Student: The target is NADH-quinone oxidoreductase subunit C from unclassified Bacteroidota, possibly just one domain: MPAIPTEIIEEKLKARFPESILQSVMHDIHTLVVDKNKILEIIKYLYEEETLGFRFLTTLCGLHFPKQTGAEIGAMYQLHNLETNTRIRLKAFMPVEKPEIDSVTPVFSSANWQERETYDFFGIIFKGHPNLKRILNLDTMEVFPLRKEYPLQENTRKDKDDKWFGR

The starting design is an 82-residue minibinder: DEYAQKKILKDEVVEIDGLKVLVDILYDIYRERYLVNFFLKDGTFLGVILNEKGEVLEIPKDEDVSDKFIEKAIEFAKKQVQ

This is the structural model for those sequences.
């Protein structure tokens, strides 16, 4: 099937979410900056809309722009329509003082571990995540090591867990 | 200055254990590790995390991933980081 034109994706998103598509740029992948308060609804629409059908969430990770005042922390989502070989990237930014965003685990189970990893490194609270706990750093660790303000203080992992105890 | 925590090295669609699977191969810059992430058509996820020597460190996954698929995914992942 042919790739979905970027204009069609942008047009449909702006029609459905008229004030929530904040930027649209083409770099290596079509990238949209969206209102963080609409991330779950936008991702659900991209998944469900018959002509869009983005059924894969591949990469989810954190971003940190210390000089972007009031929007220093970001979440990045890479979505793929395999049938049309179409990829898009979503970015949503939030203030470092209150880095909260809805979990997209209701739509993509692949977000579960990646949201936990992002929380562990960036401190982003994914509201509605079924098990949002730190994985690589001790629960008592007060820093988020991939924020540029925090140097790596120790290389402590959580207790040795194996898949027999993975919950 | 903007950056992601992971660098995407490669992605591809492959067949593993008779299933069509989207695979992302990434380098985790902070942890200095390779991530080979497998995404099945139904949204099921399996990750294989390897050190720079190709040794498996972790296998984050959804509950319903079969052991046979995991074994084949590990074999695929090790070949990717050689």

Where do they meet?

Tutor: The site spans target strands carrying Phe56, Thr58, His80 and Arg87, helical residues including Ser110, Trp113, Glu117 and Phe121, and loop residues such as Leu82 and Leu146. The structures and the effect of each swap are inferred from computer predictions, not measured. Swapped residues are always the binder's, and their contact partners the target's. Each step builds on the current lead, the best design so far.

Student: Phe39, on the third strand, rests against Phe56, Thr58 and Ser110. Is the binder improved by Phe39Pro?

Tutor: It appears not; predicted binding worsens. No reliable binding position emerges. Proline removes the aromatic ring and a backbone hydrogen-bond donor, so both packing and the strand may suffer.

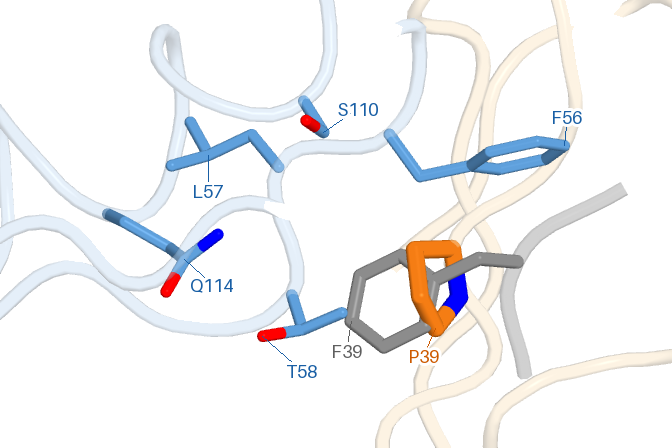
Phe39Pro, with the old side chain gray, the new one orange, and target residues including Phe56, Thr58 and Ser110 blue. Dashes in these pictures mark polar contacts in a single prediction; the text counts only contacts that most of the models share.

Student: Asp24, on the second strand, touches and hydrogen-bonds to Thr58. What is the impact of Asp24Tyr?

Tutor: Predicted binding strength increases greatly, making this the current lead. The binder repositions, with Tyr24 lying against Thr58 and His80 and hydrogen-bonding to the histidine, while binder Leu22 gains Leu82. Tyrosine probably suits this partly polar patch by offering both a broad ring and a hydroxyl.

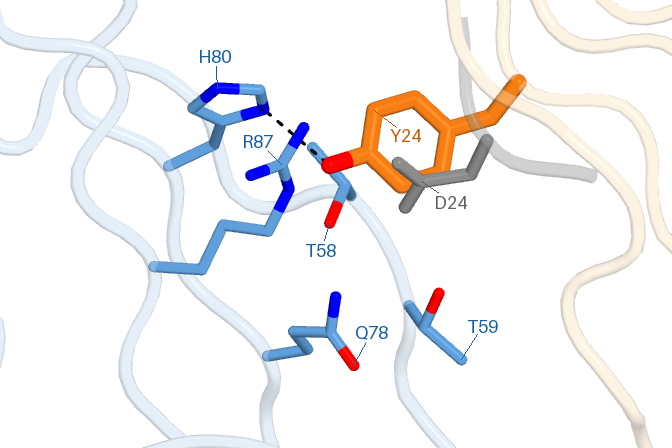
Asp24Tyr with target Thr58, Gln78 and His80.

Student: Val13, on the first strand, contacts Leu82, and Leu22, on the second, contacts Phe56 and Leu82. Is binding enhanced by Val13Ile + Leu22Arg?

Tutor: No, it is predicted to be greatly diminished. In a shifted pose, Ile13 only grazes Leu82. Arg22 hydrogen-bonds to His80 but sits near the similarly charged target Arg87. Binder Tyr24 loses His80, and binder Arg31 its salt bridge to Glu117. Repulsion and competition for His80 are plausible, though neither swap is isolated.

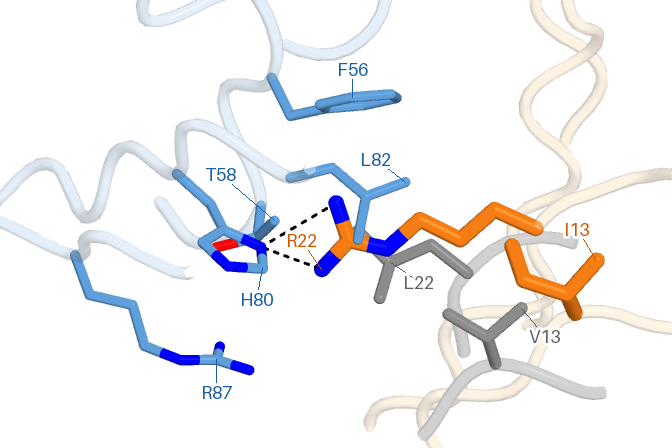
Val13Ile + Leu22Arg with target Phe56, His80, Leu82 and Arg87.

Student: Tyr24 holds Thr58 and His80, while loop residue Arg31 pairs with Glu117 and touches Phe121. Does Tyr24Val + Arg31Asn improve the binder?

Tutor: It appears not; computed binding worsens. Val24 keeps only Thr58, and Asn31 has no lasting partner. Both seem too short to span the old gaps, and either could explain the decline.

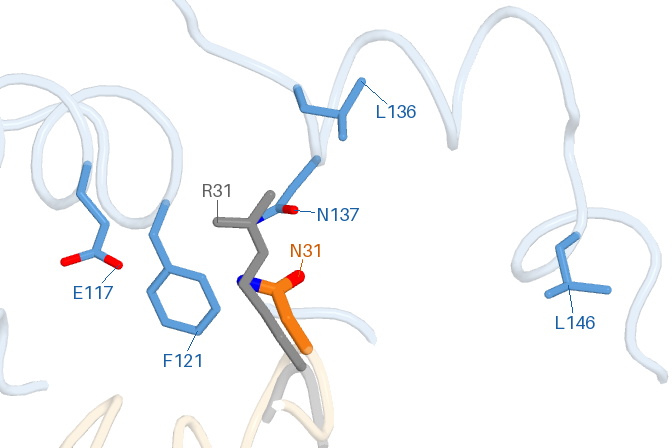
Arg31Asn with target Glu117, Phe121 and Leu136.

Student: Loop residue Tyr30 lies against Phe121, Pro145, Leu146 and Arg147, hydrogen-bonding to the backbone of the latter two. How does Tyr30Phe affect binding strength?

Tutor: It is about the same in the prediction. Phe30 retains Phe121 and Leu146 without those hydrogen bonds, suggesting that the hydroxyl adds little here.

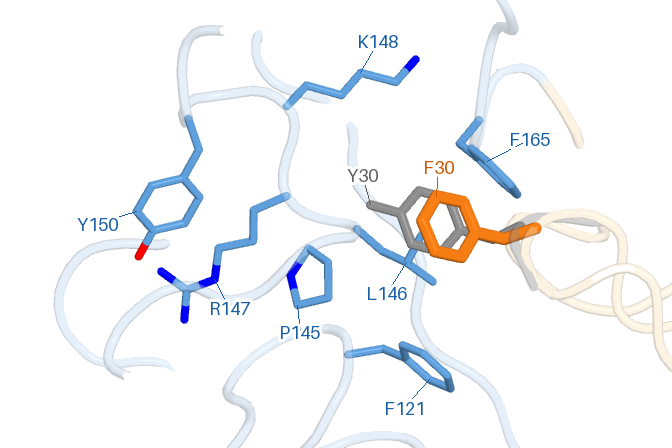
Tyr30Phe with target Phe121, Pro145, Leu146 and Arg147.

Student: Asp11, on the first strand, forms a salt bridge with Arg87, and Phe45, on the fourth, touches Ser110. Is binding enhanced by Asp11Asn + Phe45Ile?

Tutor: No, modelled binding falls sharply. The binder moves, Asn11 only brushes His80 and Arg87, and Ile45 meets Ser110 and Trp113. Among other changes, binder Phe39 loses Ser110 and binder Glu58 loses Trp113. Giving up the Arg87 salt bridge is a likely cost, but Phe45Ile may contribute.

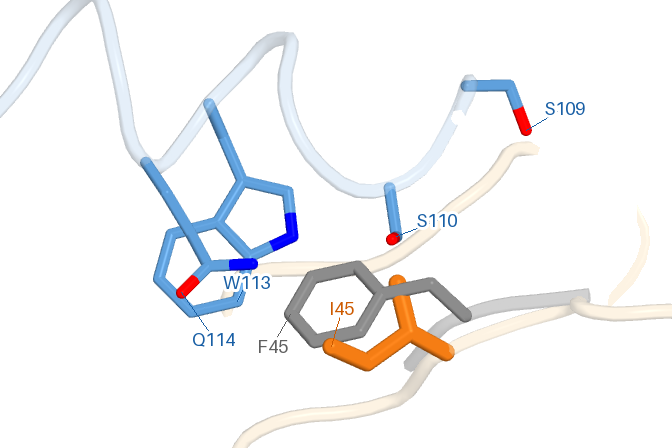
Phe45Ile with target Ser110 and Trp113.

Student: Ile8, on the first strand, skims Thr59 and Gln78, while Gln80, in the binder's helix, has no stable contact. Is Ile8Ser + Gln80Ile an improvement?

Tutor: It appears not; predicted binding hardly changes. Neither new residue engages the target, so there is probably little to lose or gain.

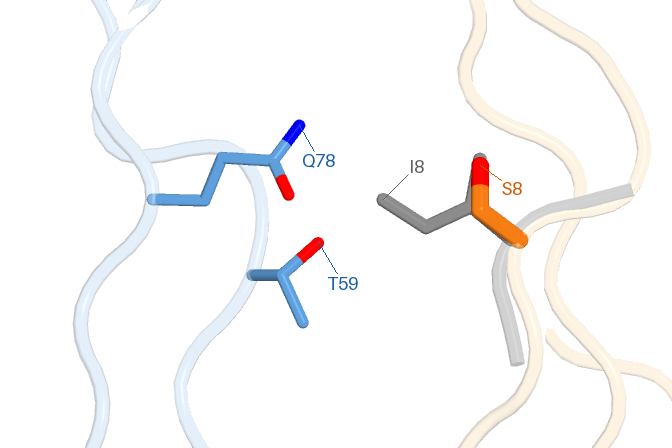
Ile8Ser with target Thr59 and Gln78.

Student: Leu22 sits against Phe56 and Leu82. What does Leu22Phe do to binding strength?

Tutor: It decreases greatly in the prediction, and the binder cannot be placed with confidence. The rigid ring may be too bulky for this spot, though there are no dependable contacts to confirm that.

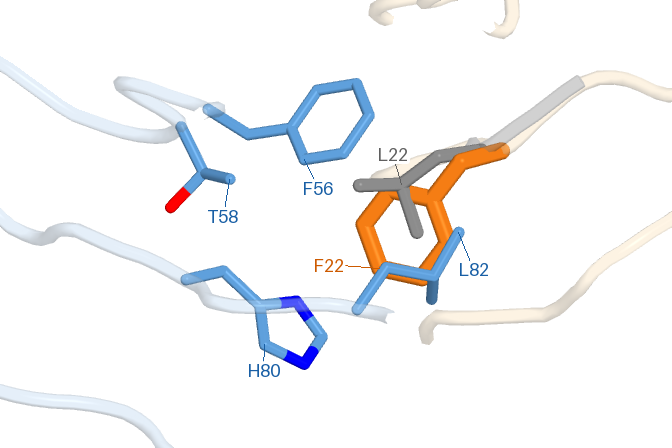
Leu22Phe with target Phe56, His80 and Leu82.

Student: The next step is Lys7Arg + Tyr30Ala. Lys7, on the first strand, has no regular partner, while Tyr30 meets Phe121 and Pro145 through Arg147. Is binding enhanced?

Tutor: No, it is predicted to be essentially unaltered. The pose adjusts, Arg7 stays unengaged, and Ala30 touches only Leu146. Even the ring at position 30 seems dispensable.

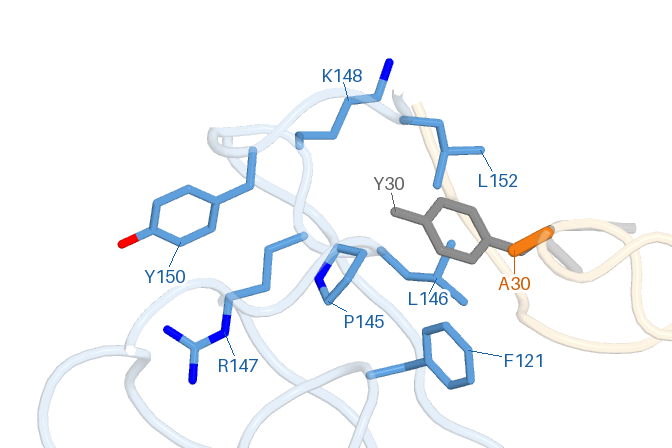
Tyr30Ala with target Phe121, Pro145, Leu146 and Arg147.

Student: Loop residue Gln5 touches Phe121 in the current lead, and Tyr24 engages Thr58 and His80. Is the binder improved by Gln5Tyr + Tyr24Pro?

Tutor: It appears not; expected binding is much worse. In an altered pose, Tyr5 hydrogen-bonds to Glu117 and spreads across Cys61, Phe121, Phe122 and Leu146, but Pro24 keeps only Thr58. Losing His80 and putting proline in a strand may outweigh the added contacts, although the effect of Tyr5 alone is unknown.

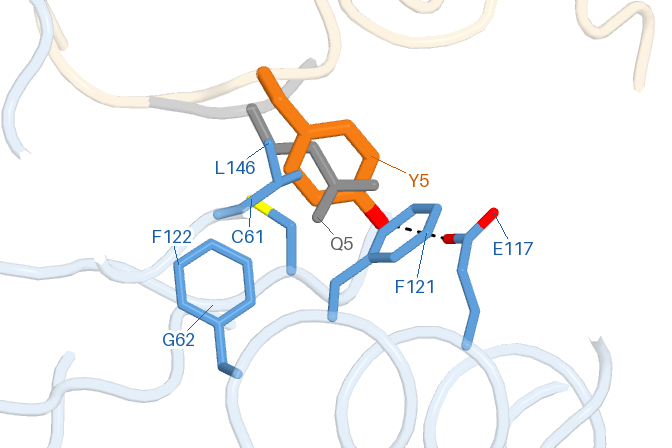
Gln5Tyr with target Cys61, Glu117, Phe121 and Phe122.

Student: Leu40, on the third strand, makes glancing contact with Phe56. What is the impact of Leu40Tyr?

Tutor: Computed binding strength decreases. Tyr40 still scarcely reaches Phe56. Elsewhere, binder Phe39 loses Ser110 and binder Gln5 gains a hydrogen bond to Glu117. These contacts do not clearly explain the decline.

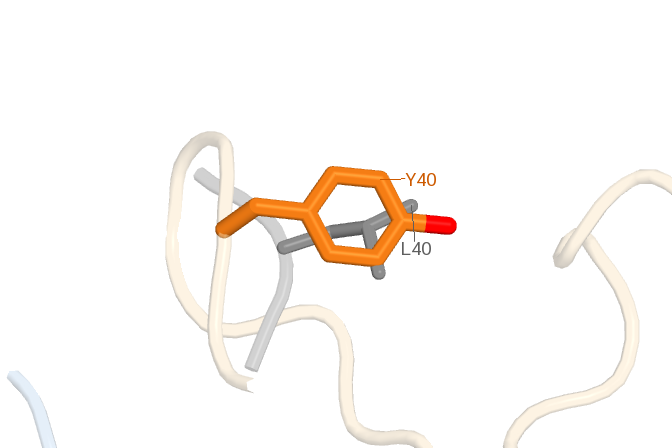
Leu40Tyr, with no target residue near enough to draw.

Student: Loop residues Glu2 and Glu52 have no persistent contacts in the current lead. Does Glu2Lys + Glu52Asp enhance binding?

Tutor: No, modelled binding is essentially unaltered. The binder shifts and its Asp1 gains a salt bridge with Lys91, but neither new side chain finds a partner, which may be why even a charge reversal is tolerated.

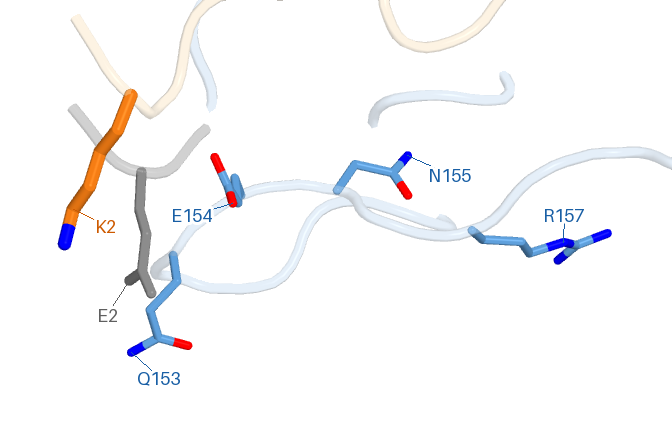
Glu2Lys with target Gln153, Glu154, Asn155 and Arg157.

Student: Asp11 pairs with Arg87, and Tyr24 touches Thr58 and hydrogen-bonds to His80. Does Asp11Tyr + Tyr24Phe improve the binder?

Tutor: It appears not; predicted binding worsens greatly. Tyr11 lies against His80 and Arg87, and Phe24 against Thr58 and His80, but the salt bridge and hydrogen bond are gone. Packing apparently cannot replace them, though this step does not separate the two losses.

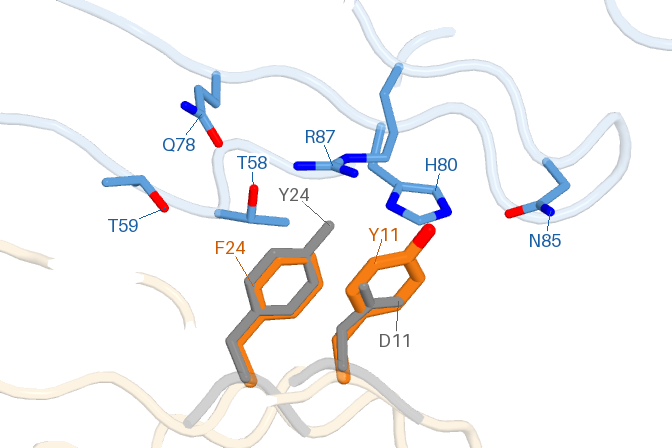
Asp11Tyr + Tyr24Phe with target Thr58, His80 and Arg87.

Student: Asp1, in the opening loop, only grazes Phe65, while Tyr30 meets Phe121 and Pro145 through Arg147. What is the impact of Asp1Phe + Tyr30Leu?

Tutor: Computed binding strength is essentially unaffected. Phe1 finds no lasting partner, Leu30 touches only Leu146, and binder Lys6 gains a hydrogen bond to Gln114. As with phenylalanine and alanine at position 30, giving up several of the tyrosine's contacts seems to cost little.

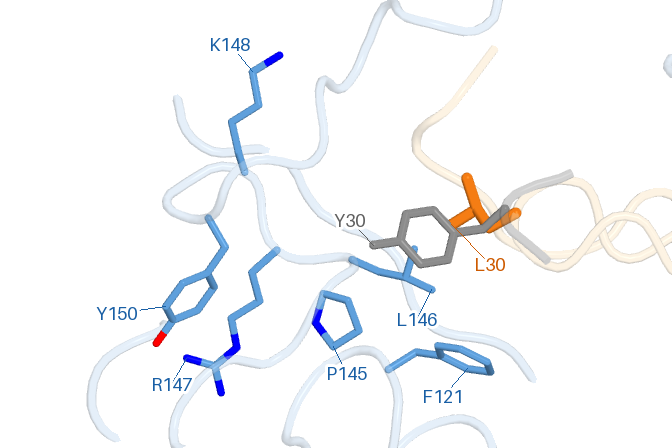
Tyr30Leu with target Phe121, Pro145, Leu146 and Arg147.

Student: With Glu2 unengaged and Tyr24 on Thr58 and His80, is binding enhanced by Glu2Asp + Tyr24Phe?

Tutor: No, it is predicted to decrease steeply. Asp2 just brushes Lys148, Phe24 holds only Thr58, and binder Leu22 loses Leu82. Both designs containing Phe24 fare badly, and position 2 tolerates lysine, so the missing hydroxyl is the likeliest cause, although Tyr24Phe is not tested alone.

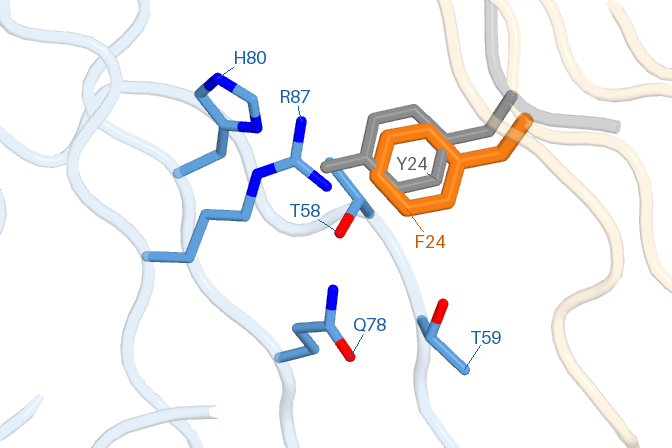
Tyr24Phe with target Thr58, Gln78 and His80.

Student: Leu22 rests against Phe56 and Leu82. Is the binder improved by Leu22Ile?

Tutor: It appears not; modelled binding is much worse. Ile22 meets Phe56, His80 and Leu82. Binder Tyr24 gains hydrogen bonds to Thr58 and Gln78, while binder Val13 loses Leu82. The contacts do not account for so large a drop. Isoleucine matches leucine in size but branches nearer the backbone, so this position may be sensitive to shape.

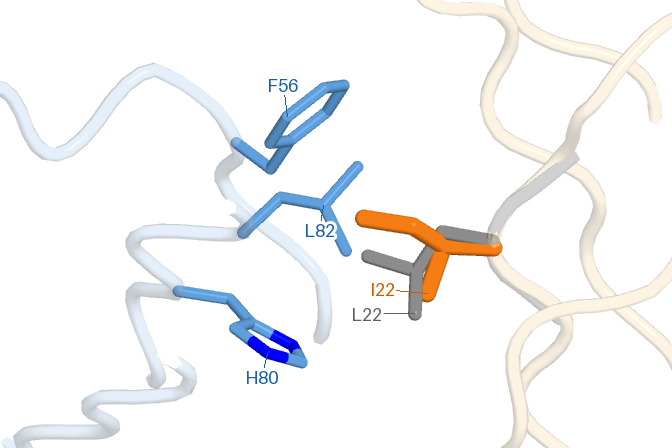
Leu22Ile with target Phe56, His80 and Leu82, the old binder overlaid on the new pose.

Student: Leu40 only skims Phe56. How does Leu40Arg affect binding strength?

Tutor: It is expected to stay about the same. Arg40 is just as marginal against Phe56, and binder Tyr30 loses Phe121. A flexible, charged side chain may simply reach into solvent here, though the contacts do not show why it fares better than tyrosine.

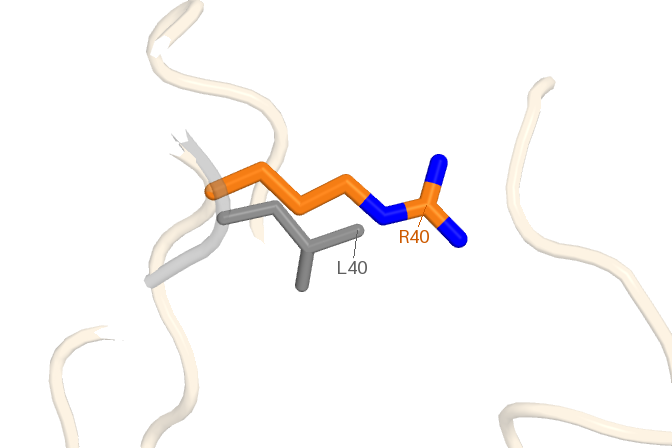
Leu40Arg, with no target residue close enough to appear.

Student: Ala4, in the opening loop, has no regular partner, and Val13 lies against Leu82. Is binding enhanced by Ala4Pro + Val13Thr?

Tutor: Yes, predicted binding is enhanced, and both swaps join Tyr24 in the current lead. The new side chains make little contact themselves: Pro4 grazes Gly62 and Leu63, and Thr13 grazes Leu82. But the pose shifts, so that binder Glu2 reaches Lys91, binder Tyr3 meets Pro66, and binder Gln5 hydrogen-bonds to the backbone of Gly62, while binder Tyr30 loses Pro145. Proline may stiffen the loop in a shape that presents its neighbors to the target, although neither swap can be credited alone.

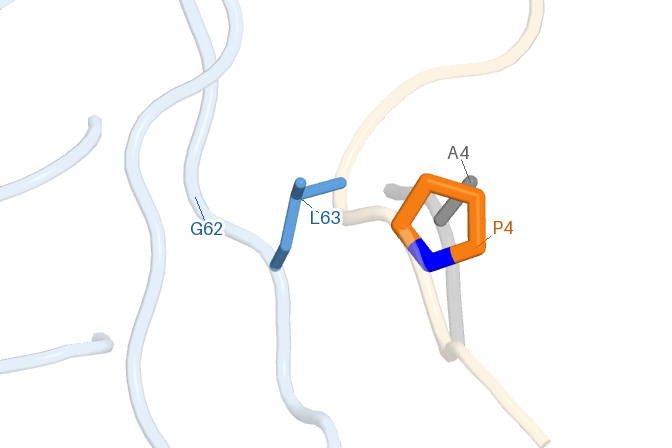
Ala4Pro with target Gly62 and Leu63.

Student: Which design is best overall?

Tutor: The one carrying Ala4Pro + Val13Thr + Asp24Tyr: DEYPQKKILKDETVEIDGLKVLVYILYDIYRERYLVNFFLKDGTFLGVILNEKGEVLEIPKDEDVSDKFIEKAIEFAKKQVQ

It is predicted to bind far better than the starting design, and its interface is modelled with confidence.

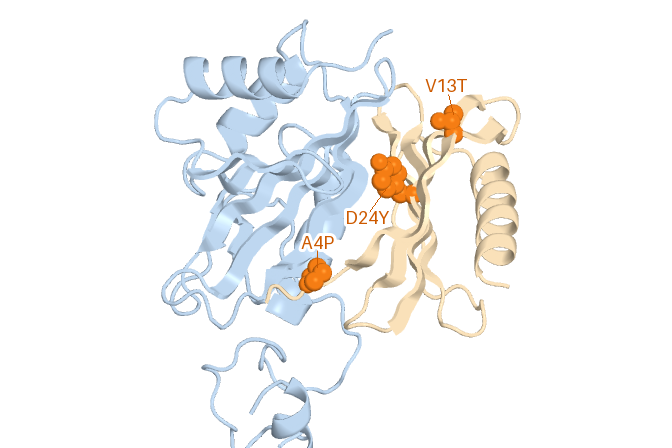
The whole final complex, with the target pale blue, the binder pale orange, and Pro4, Thr13 and Tyr24 as orange spheres.

Student: What does this target want from a binder?

Tutor: The predictions favor a closely fitted patch on the binder's strands. Position 24 does best with tyrosine, its ring on target Thr58 and His80 and its hydroxyl available to the histidine. Position 22 prefers leucine against target Phe56 and Leu82, and binder Phe39 adds an aromatic surface against Phe56 and Thr58. Binder Asp11 facing Arg87, Phe45 facing Ser110 and Arg31 near the acidic Glu117 and Asp120 also look worth keeping, though that evidence comes from paired swaps. Pro4 and Thr13 are favored as a pair, with the binder's opening loop making backbone hydrogen bonds to target Gly62 and His64.

Binder position 30 accepts side chains from alanine to tyrosine, so a long set of contacts need not mark an essential residue. The predictions argue against proline at strand positions 24 and 39, tyrosine at 40, and arginine, phenylalanine or even isoleucine at 22, and against giving up the polar contacts with target His80 and Arg87.